Edits to a minibinder against a COQ10 START domain protein

The target was the coenzyme Q-binding protein COQ10 START domain-containing protein from the Terrabacteria group.

Target sequence: MIDRLKVSRVVNADLPSCYALVEDVQNYGSWVNDIREVSVEERDSQDRVTKATFRVAAMGRSATYSLLYDYSESPSTIHWQLAAGDIIKQLDGSYKFETLIDSPDQTEVTYELAIELAIPLPGFVKRRAEGRIFHAALDDFQRRVEL

Starting binder sequence: GEEEEEDEELFLALERAFRDLLRAVEEEDDGGENSKVANALFVIFFIFFQFLRILFKIDKKNN

Here is the predicted structure of the unmutated complex.
Amino acid sequence: MIDRLKVSRVVNADLPSCYALVEDVQNYGSWVNDIREVSVEERDSQDRVTKATFRVAAMGRSATYSLLYDYSESPSTIHWQLAAGDIIKQLDGSYKFETLIDSPDQTEVTYELAIELAIPLPGFVKRRAEGRIFHAALDDFQRRVEL
Amino acid sequence: GEEEEEDEELFLALERAFRDLLRAVEEEDDGGENSKVANALFVIFFIFFQFLRILFKIDKKNN
Repeated sequence: MIDRLKVSRVVNADLPSCYALVEDVQNYGSWVNDIREVSVEERDSQDRVTKATFRVAAMGRSATYSLLYDYSESPSTIHWQLAAGDIIKQLDGSYKFETLIDSPDQTEVTYELAIELAIPLPGFVKRRAEGRIFHAALDDFQRRVEL
Repeated sequence: GEEEEEDEELFLALERAFRDLLRAVEEEDDGGENSKVANALFVIFFIFFQFLRILFKIDKKNN
């Protein structure tokens, strides 16, 4: 099963500024809520983070996971994927950056996420994840973003 | 300000929806298989939510 999400927002900053902020993975813990620690595991020859481990905590729970970053389409797109696990077959994400026509100081930033699980979900889980709770709340969220 | 409070209320609504999903998964768990599903969903949610929060904060971080 594959589930895909796409959310866009126009940001009042130019593309290099938006990109530089997103590329600065090491410092996410200082400004992104619920990220408690970012440990840089690997960097490429240009000193960009290619693997990082995140310790996060929210809702009385915590988790640790690692993301692998791909810069082959930078600066227009940054890609990442979840490092290997047994239940999550694939989790791929990206930010895409596009300067608005005639507005060089404004950038449309698009977040995409694609998920595939290695096992079928129990029916009640699939129903809730697809429709009644997440889609209703997410649709509200997306309408607010598109103002 | 008011805009920040409205954004946070929206994120809290998403967190509540996800919390309800996790609770439902754990309530059906008699043998541990649903616990692995709950942990995977937890990781998926954190990744989804962290990058969604980043998207909303790019403007404020650059200002």

All structures and effects reported here were predicted by a structural model and, though plausible, have not been checked by experiment.

Round 1. The edit D59I replaced an aspartate late in binder helix 2 that touched target V11 and hydrogen-bonded to the backbone of target N12. The predicted effect was neutral, and the starting design remained the parent sequence. The isoleucine lay against target R9, V11, F141 and V145. This added packing may have been offset by the loss of the hydrogen bond and of a salt bridge between binder E6 and target R144.

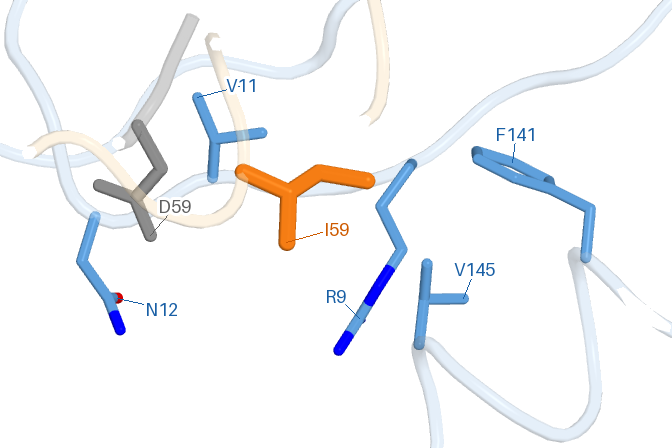
D59I beside target R9, V11, N12, F141 and V145, with the old side chain in gray, the new one in orange and target residues in blue. These views use one predicted model apiece and draw its polar contacts as dashes; the text goes by what most predictions agree on, which may be fewer bonds.

Round 2. K36E reversed the charge of a helix 2 residue that only grazed target I87. Predicted binding was essentially unchanged, and the edit was not kept. The glutamate made the same marginal contact, suggesting that this position lay too far toward the edge of the interface for its charge to matter.

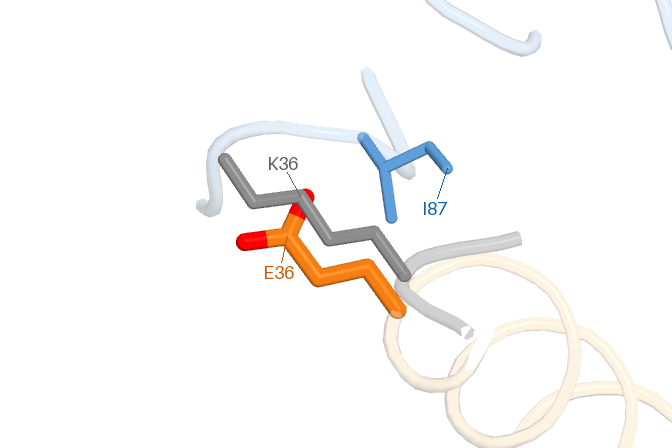
K36E next to target I87.

Round 3. In binder helix 1, R19I replaced an arginine that rested on target M59. The variant was neither a better nor a poorer predicted binder and was set aside. Isoleucine also reached M59, so the contact probably needed only a stretch of hydrocarbon, which either side chain could supply.

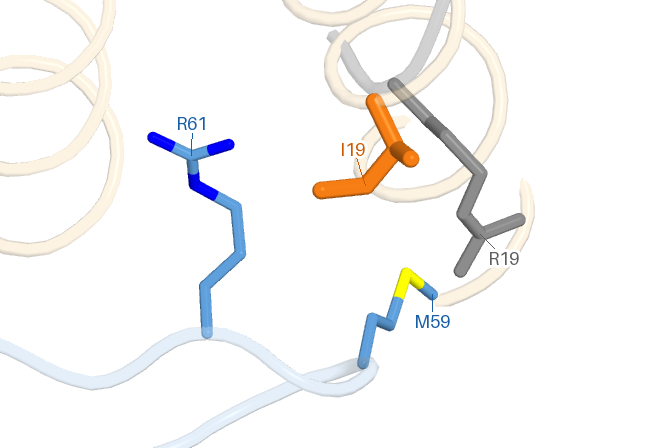
R19I with target M59 and R61.

Round 4. F51D put an acid in place of a helix 2 phenylalanine that sat among target L67, W80, Y95 and Y111. The predicted effect was positive, and the variant became the parent sequence. The aspartate stayed in contact with W80 and both tyrosines, and its side chain hydrogen-bonded to Y95 and Y111. Tyrosine and tryptophan carry hydrogen-bond donors, so an aromatic pocket need not be purely nonpolar. Satisfying those donors probably repaid the cost of burying a carboxylate.

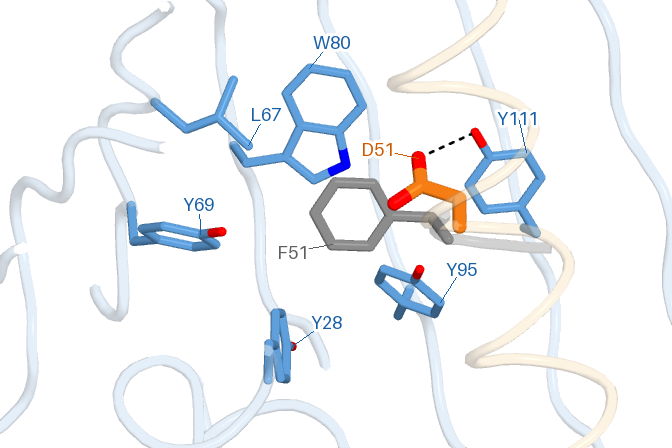
F51D among target Y28, L67, Y69, W80, Y95 and Y111.

Round 5. Q50N shortened the neighboring binder glutamine, which touched target V32 and I35 and hydrogen-bonded to target Y65. This gave a poorer predicted binder, which was discarded. Asparagine only brushed target Y28, V32 and I35, and the bond to Y65 was gone. Because both residues end in an amide, the likely cause was the reach lost with a single methylene group.

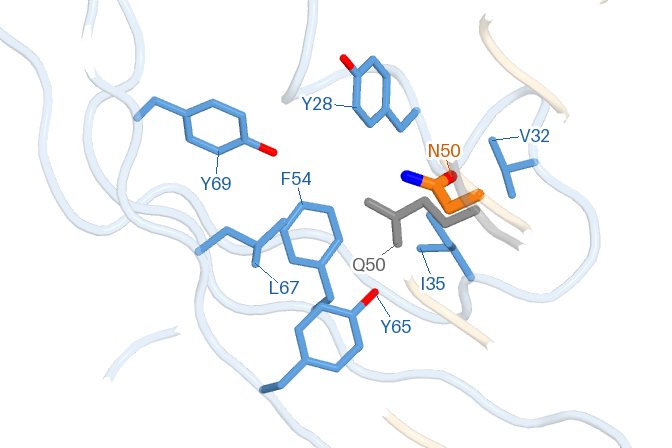
Q50N with nearby target residues including Y28, V32, I35 and Y65.

Round 6. A17D introduced a charge on helix 1, where alanine met target I133. The prediction hardly moved, and the parent sequence stood. Aspartate preserved the I133 contact and found no polar partner on the target, consistent with a partly exposed site where a charge could remain in water.

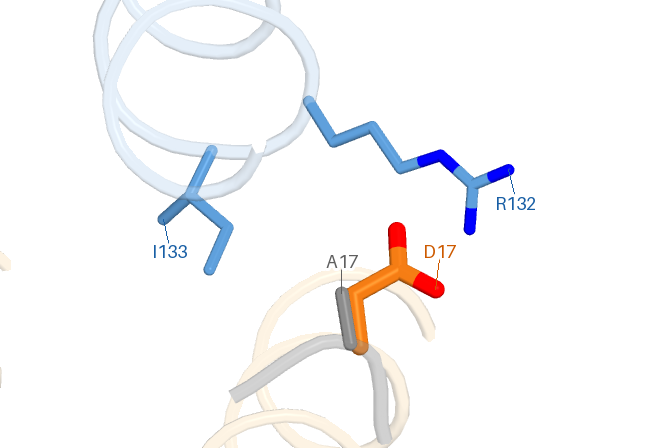
A17D beside target R132 and I133.

Round 7. L10K replaced a helix 1 leucine that lay against target D140. The predicted effect was neutral, so leucine was retained. Despite its complementary charge, the lysine made only glancing contact with D140 and formed no salt bridge with it. A flexible, well-solvated side chain may have had little to gain from pairing there.

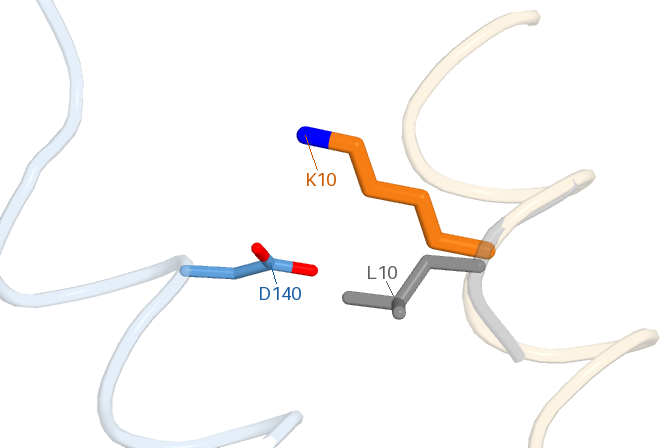
L10K next to target D140.

Round 8. L21W/F45L/F56L altered both binder helices. On helix 1, L21 had contacted target V125, R128 and A129. On helix 2, F45 had contacted target A129, I133 and F134, and F56 had met target F141 and R144. The combined predicted effect was negative, and none of the edits was kept. W21 lay against target E130 and F134, L45 against target M59 and F134, and L56 against target F141 alone. The leucines may have filled the phenylalanine sites less well, or the tryptophan may have been too bulky, but these effects could not be separated.

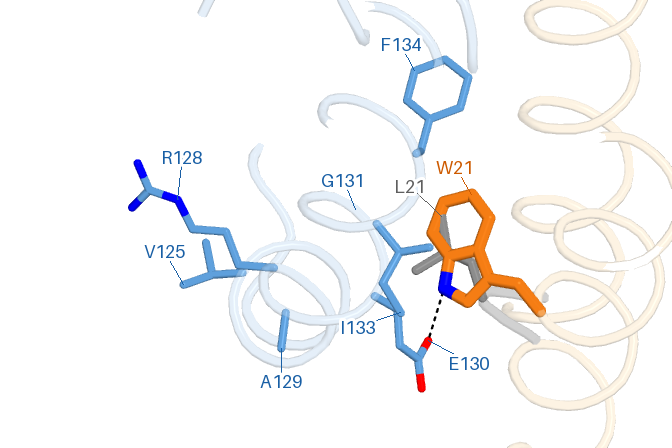
L21W along the target segment from V125 to F134.

Round 9. D59I was tried again, now in the parent sequence carrying F51D. Here the aspartate formed a salt bridge with target R9 but also sat near the like charge of target E146. The variant was a better predicted binder and was carried forward. Isoleucine fitted against target R9, F141 and E146, plausibly relieving repulsion while adding nonpolar contact. Unlike in round 1, there was no hydrogen bond to target N12 to give up, which may explain why the same edit fared differently.

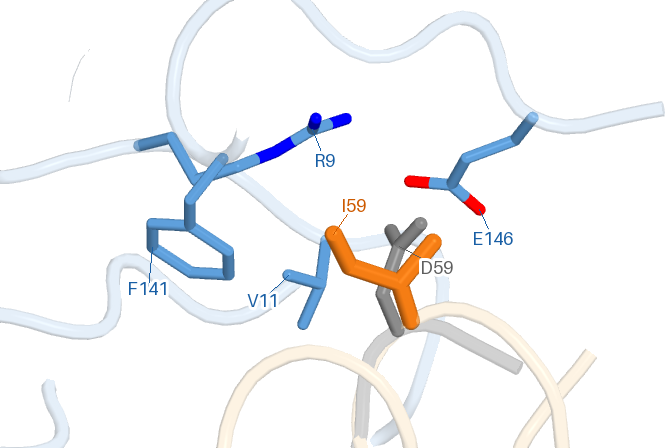
D59I with target R9, V11, F141 and E146.

Round 10. A17R placed a long, basic side chain at the helix 1 alanine next to target I133. Predicted binding stayed level, and the edit was dropped. Arginine kept the I133 contact, as aspartate had in round 6. Tolerance of both charges suggested that the target asked little of this side chain.

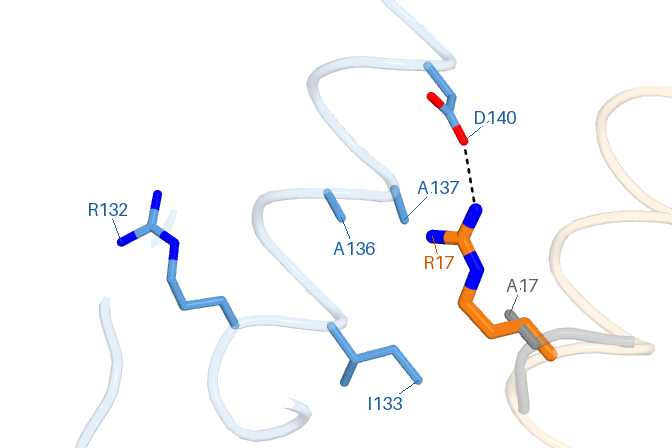
A17R near target R132, I133, A136, A137 and D140.

Round 11. F45Y added a hydroxyl to the helix 2 ring that rested on target A129, I133 and F134. The predicted effect was strongly negative, and phenylalanine stayed. Tyrosine held no consistent contact with the target, and binder L14 and A24 lost their contacts with target I133 and F124, respectively. This nonpolar patch probably offered the hydroxyl neither room nor a hydrogen-bond partner.

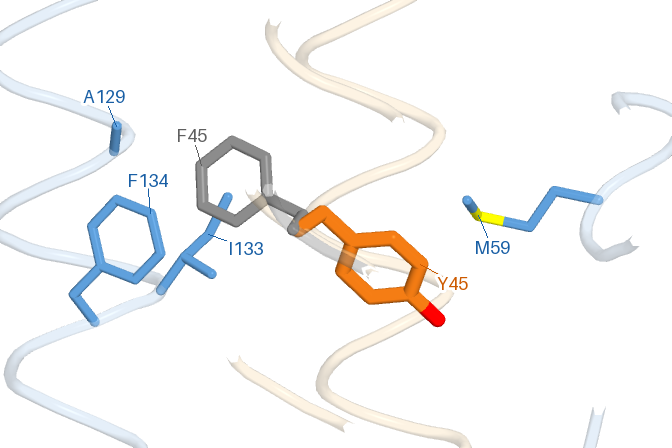
F45Y with target M59, A129, I133 and F134.

Round 12. A17R/V37E/I58A combined one helix 1 edit with two on helix 2. A17 had touched target I133, V37 had skimmed target L121, and I58 had nestled against target V11, C18 and L21. The result was a poorer predicted binder and was not retained. R17 hydrogen-bonded to the backbone of target R132 and E37 met target I119, while A58 scarcely reached target V11 and L21. Since A17R alone had been neutral, the likelier causes were the space vacated at position 58 or the charge placed beside I119, though neither was tested alone.

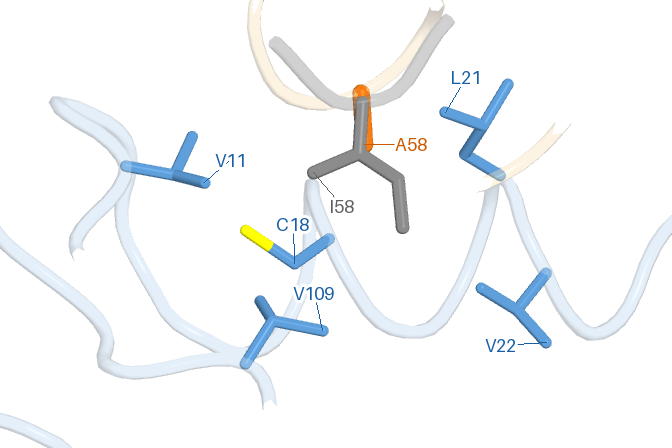
I58A among target V11, C18, L21, V22 and V109.

Round 13. L21F enlarged the binder leucine that contacted target V125, R128 and A129. No appreciable change in binding was predicted, and the parent sequence was kept. The ring settled against target E130 and I133 instead, while binder L14 and A17 lost contact with I133. One set of contacts appeared to have been traded for another of similar value.

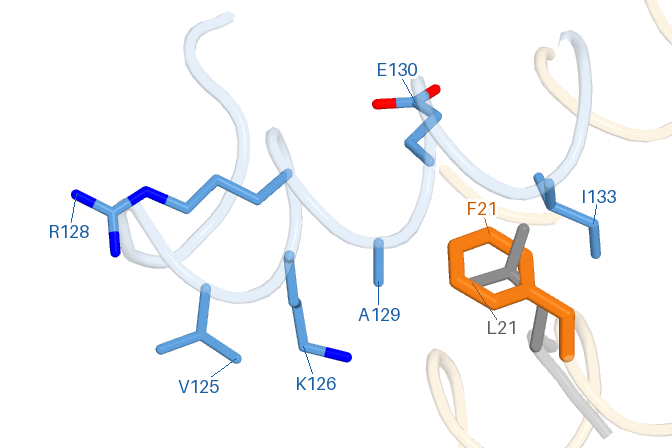
L21F with target V125, K126, R128, A129, E130 and I133.

Round 14. A38F replaced a helix 2 alanine that lay just within reach of target R61. The variant was a much poorer predicted binder and was rejected. Phenylalanine made fuller contact with R61, so the local contacts did not explain the loss. Helix 1 contacts also shifted, with binder L14 leaving target I133 and binder E15 leaving target M59, which hinted that the bulk disturbed how the binder was seated.

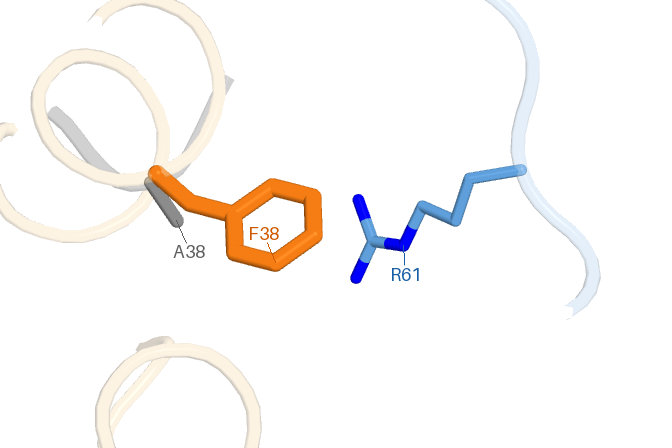
A38F beside target R61.

Round 15. L55F exchanged a helix 2 leucine lodged among target Y95, Y111 and F141 for an aromatic residue. A large negative effect was predicted, and the edit was discarded. The ring kept those partners and also reached target V7 and V109, but binder A17 and L52 lost contact with target I133 and A137, respectively. The site was probably already well filled, so the extra contacts may have reflected crowding.

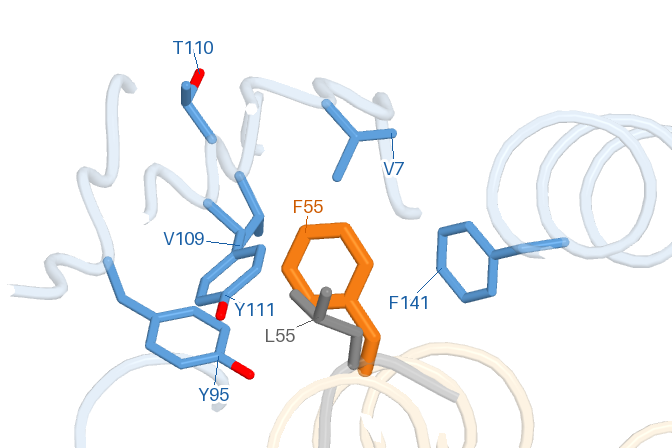
L55F among target V7, Y95, V109, T110, Y111 and F141.

Round 16. A40R/V43I/N63H changed two helix 2 residues and the binder's C-terminus. A40 had touched target I87 and I88, V43 had touched target Y65 and I88, and N63 had no stable partner. Together the edits made a far poorer predicted binder, and all were dropped. R40 remained against I87 and I88, I43 contacted target A63 and Y65 but not I88, and H63 stayed free. A large charged residue against two isoleucines was a plausible cause, although crowding at position 43 could not be excluded.

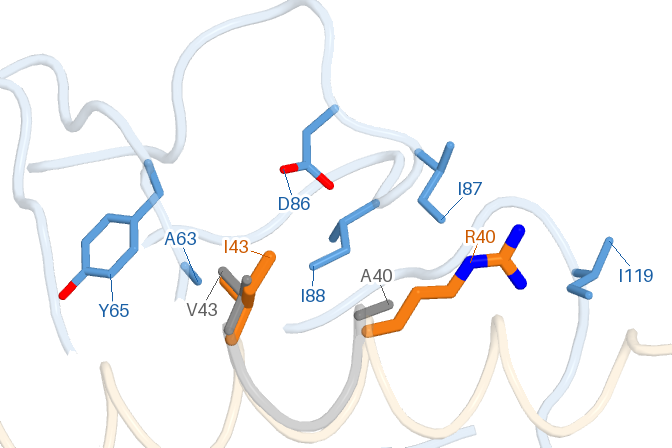
V43I and A40R with target A63, Y65, D86, I87, I88 and I119.

Round 17. F56M replaced the helix 2 ring that spanned target D140, F141 and R144. The predicted effect was negative, leaving the parent sequence unchanged. Methionine touched target F141 and V145 but neither D140 nor R144. A flat ring probably covered this stretch of the target better than an aliphatic chain, in line with the loss of the R144 contact by leucine in round 8.

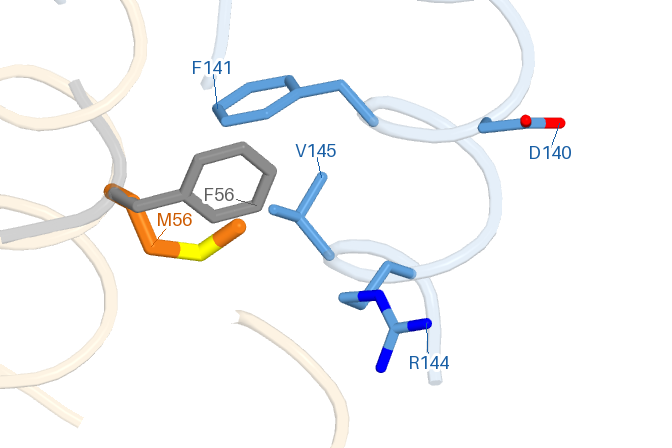
F56M beside target D140, F141, R144 and V145.

Round 18. F18A/F46M/N63Q removed a ring from each helix and changed the terminal residue. F18 had contacted target M59 and I133, F46 had contacted target D34, I35, V56, A58 and Y65, and N63 had no lasting contact. The variant was a better predicted binder and became the parent sequence. A18 kept only M59, M46 kept V56 and A58, and Q63 lightly brushed target L147. Elsewhere, binder L41 gained contact with target L121, and binder F48 with target I133. Less bulk may have let the helices settle more comfortably, but the contacts gave no clear explanation and no single edit could be credited.

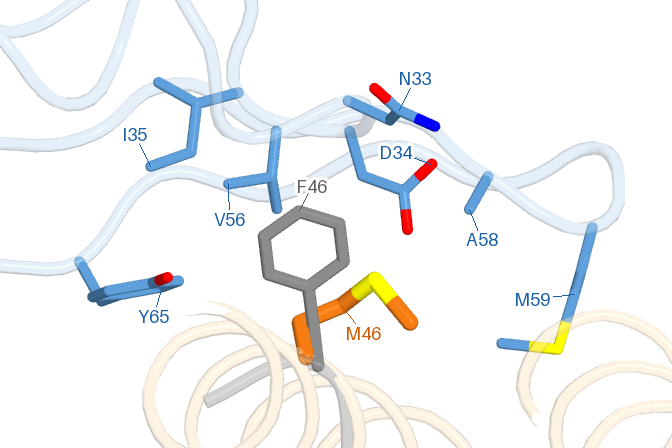
F46M with nearby target residues including D34, I35, V56, A58 and Y65.

The best design overall came from round 18. It carried F18A/F46M/F51D/D59I/N63Q and was a far better predicted binder than the starting design, with a confidently modelled interface.

Final binder sequence: GEEEEEDEELFLALERAARDLLRAVEEEDDGGENSKVANALFVIFMIFFQDLRILFKIIKKNQ

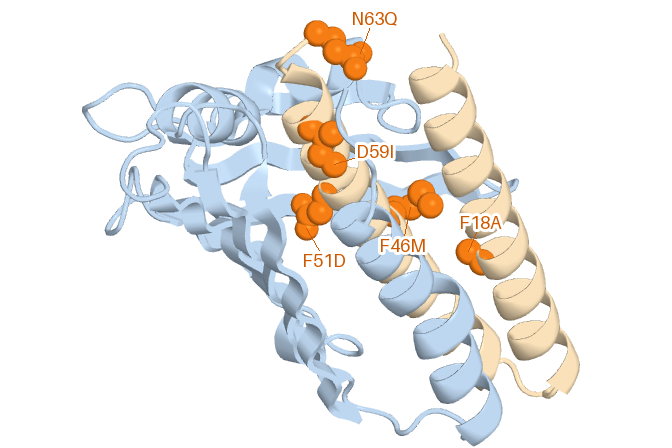
The whole final complex, with the target in pale blue, the binder in pale orange and the side chains that differ from the start as orange spheres.

The predictions favored a binder whose helix 2 carried most of the interface, with a largely nonpolar face and a polar pair at its center. At binder position 51 they preferred aspartate to phenylalanine, and in the final model it hydrogen-bonded to target W80, Y95 and Y111. At position 50 they preferred glutamine, which was long enough to bond to target Y65. Around this pair they favored phenylalanine at 45 against target A129, I133 and F134, leucine at 55 among the target's aromatic rings, and phenylalanine at 56 across target D140, F141 and R144. Isoleucine at 59, near target R9 and F141, helped once D51 was present. Support for keeping binder A40, V43 and I58, and for the smaller A18 and M46, came only from combined edits.

Binder positions 10, 17, 19 and 21 on helix 1, and 36 on helix 2, accepted the single edits tried without predicted gain. The predictions most clearly disfavored a hydroxyl on the ring at 45 and aromatic bulk at 38 or 55, followed by a shorter amide at 50 and loss of the ring at 56. Every large predicted loss involved enlarging a helix 2 residue, which suggested that this target rewards a close fit and well-placed hydrogen bonds more than added size.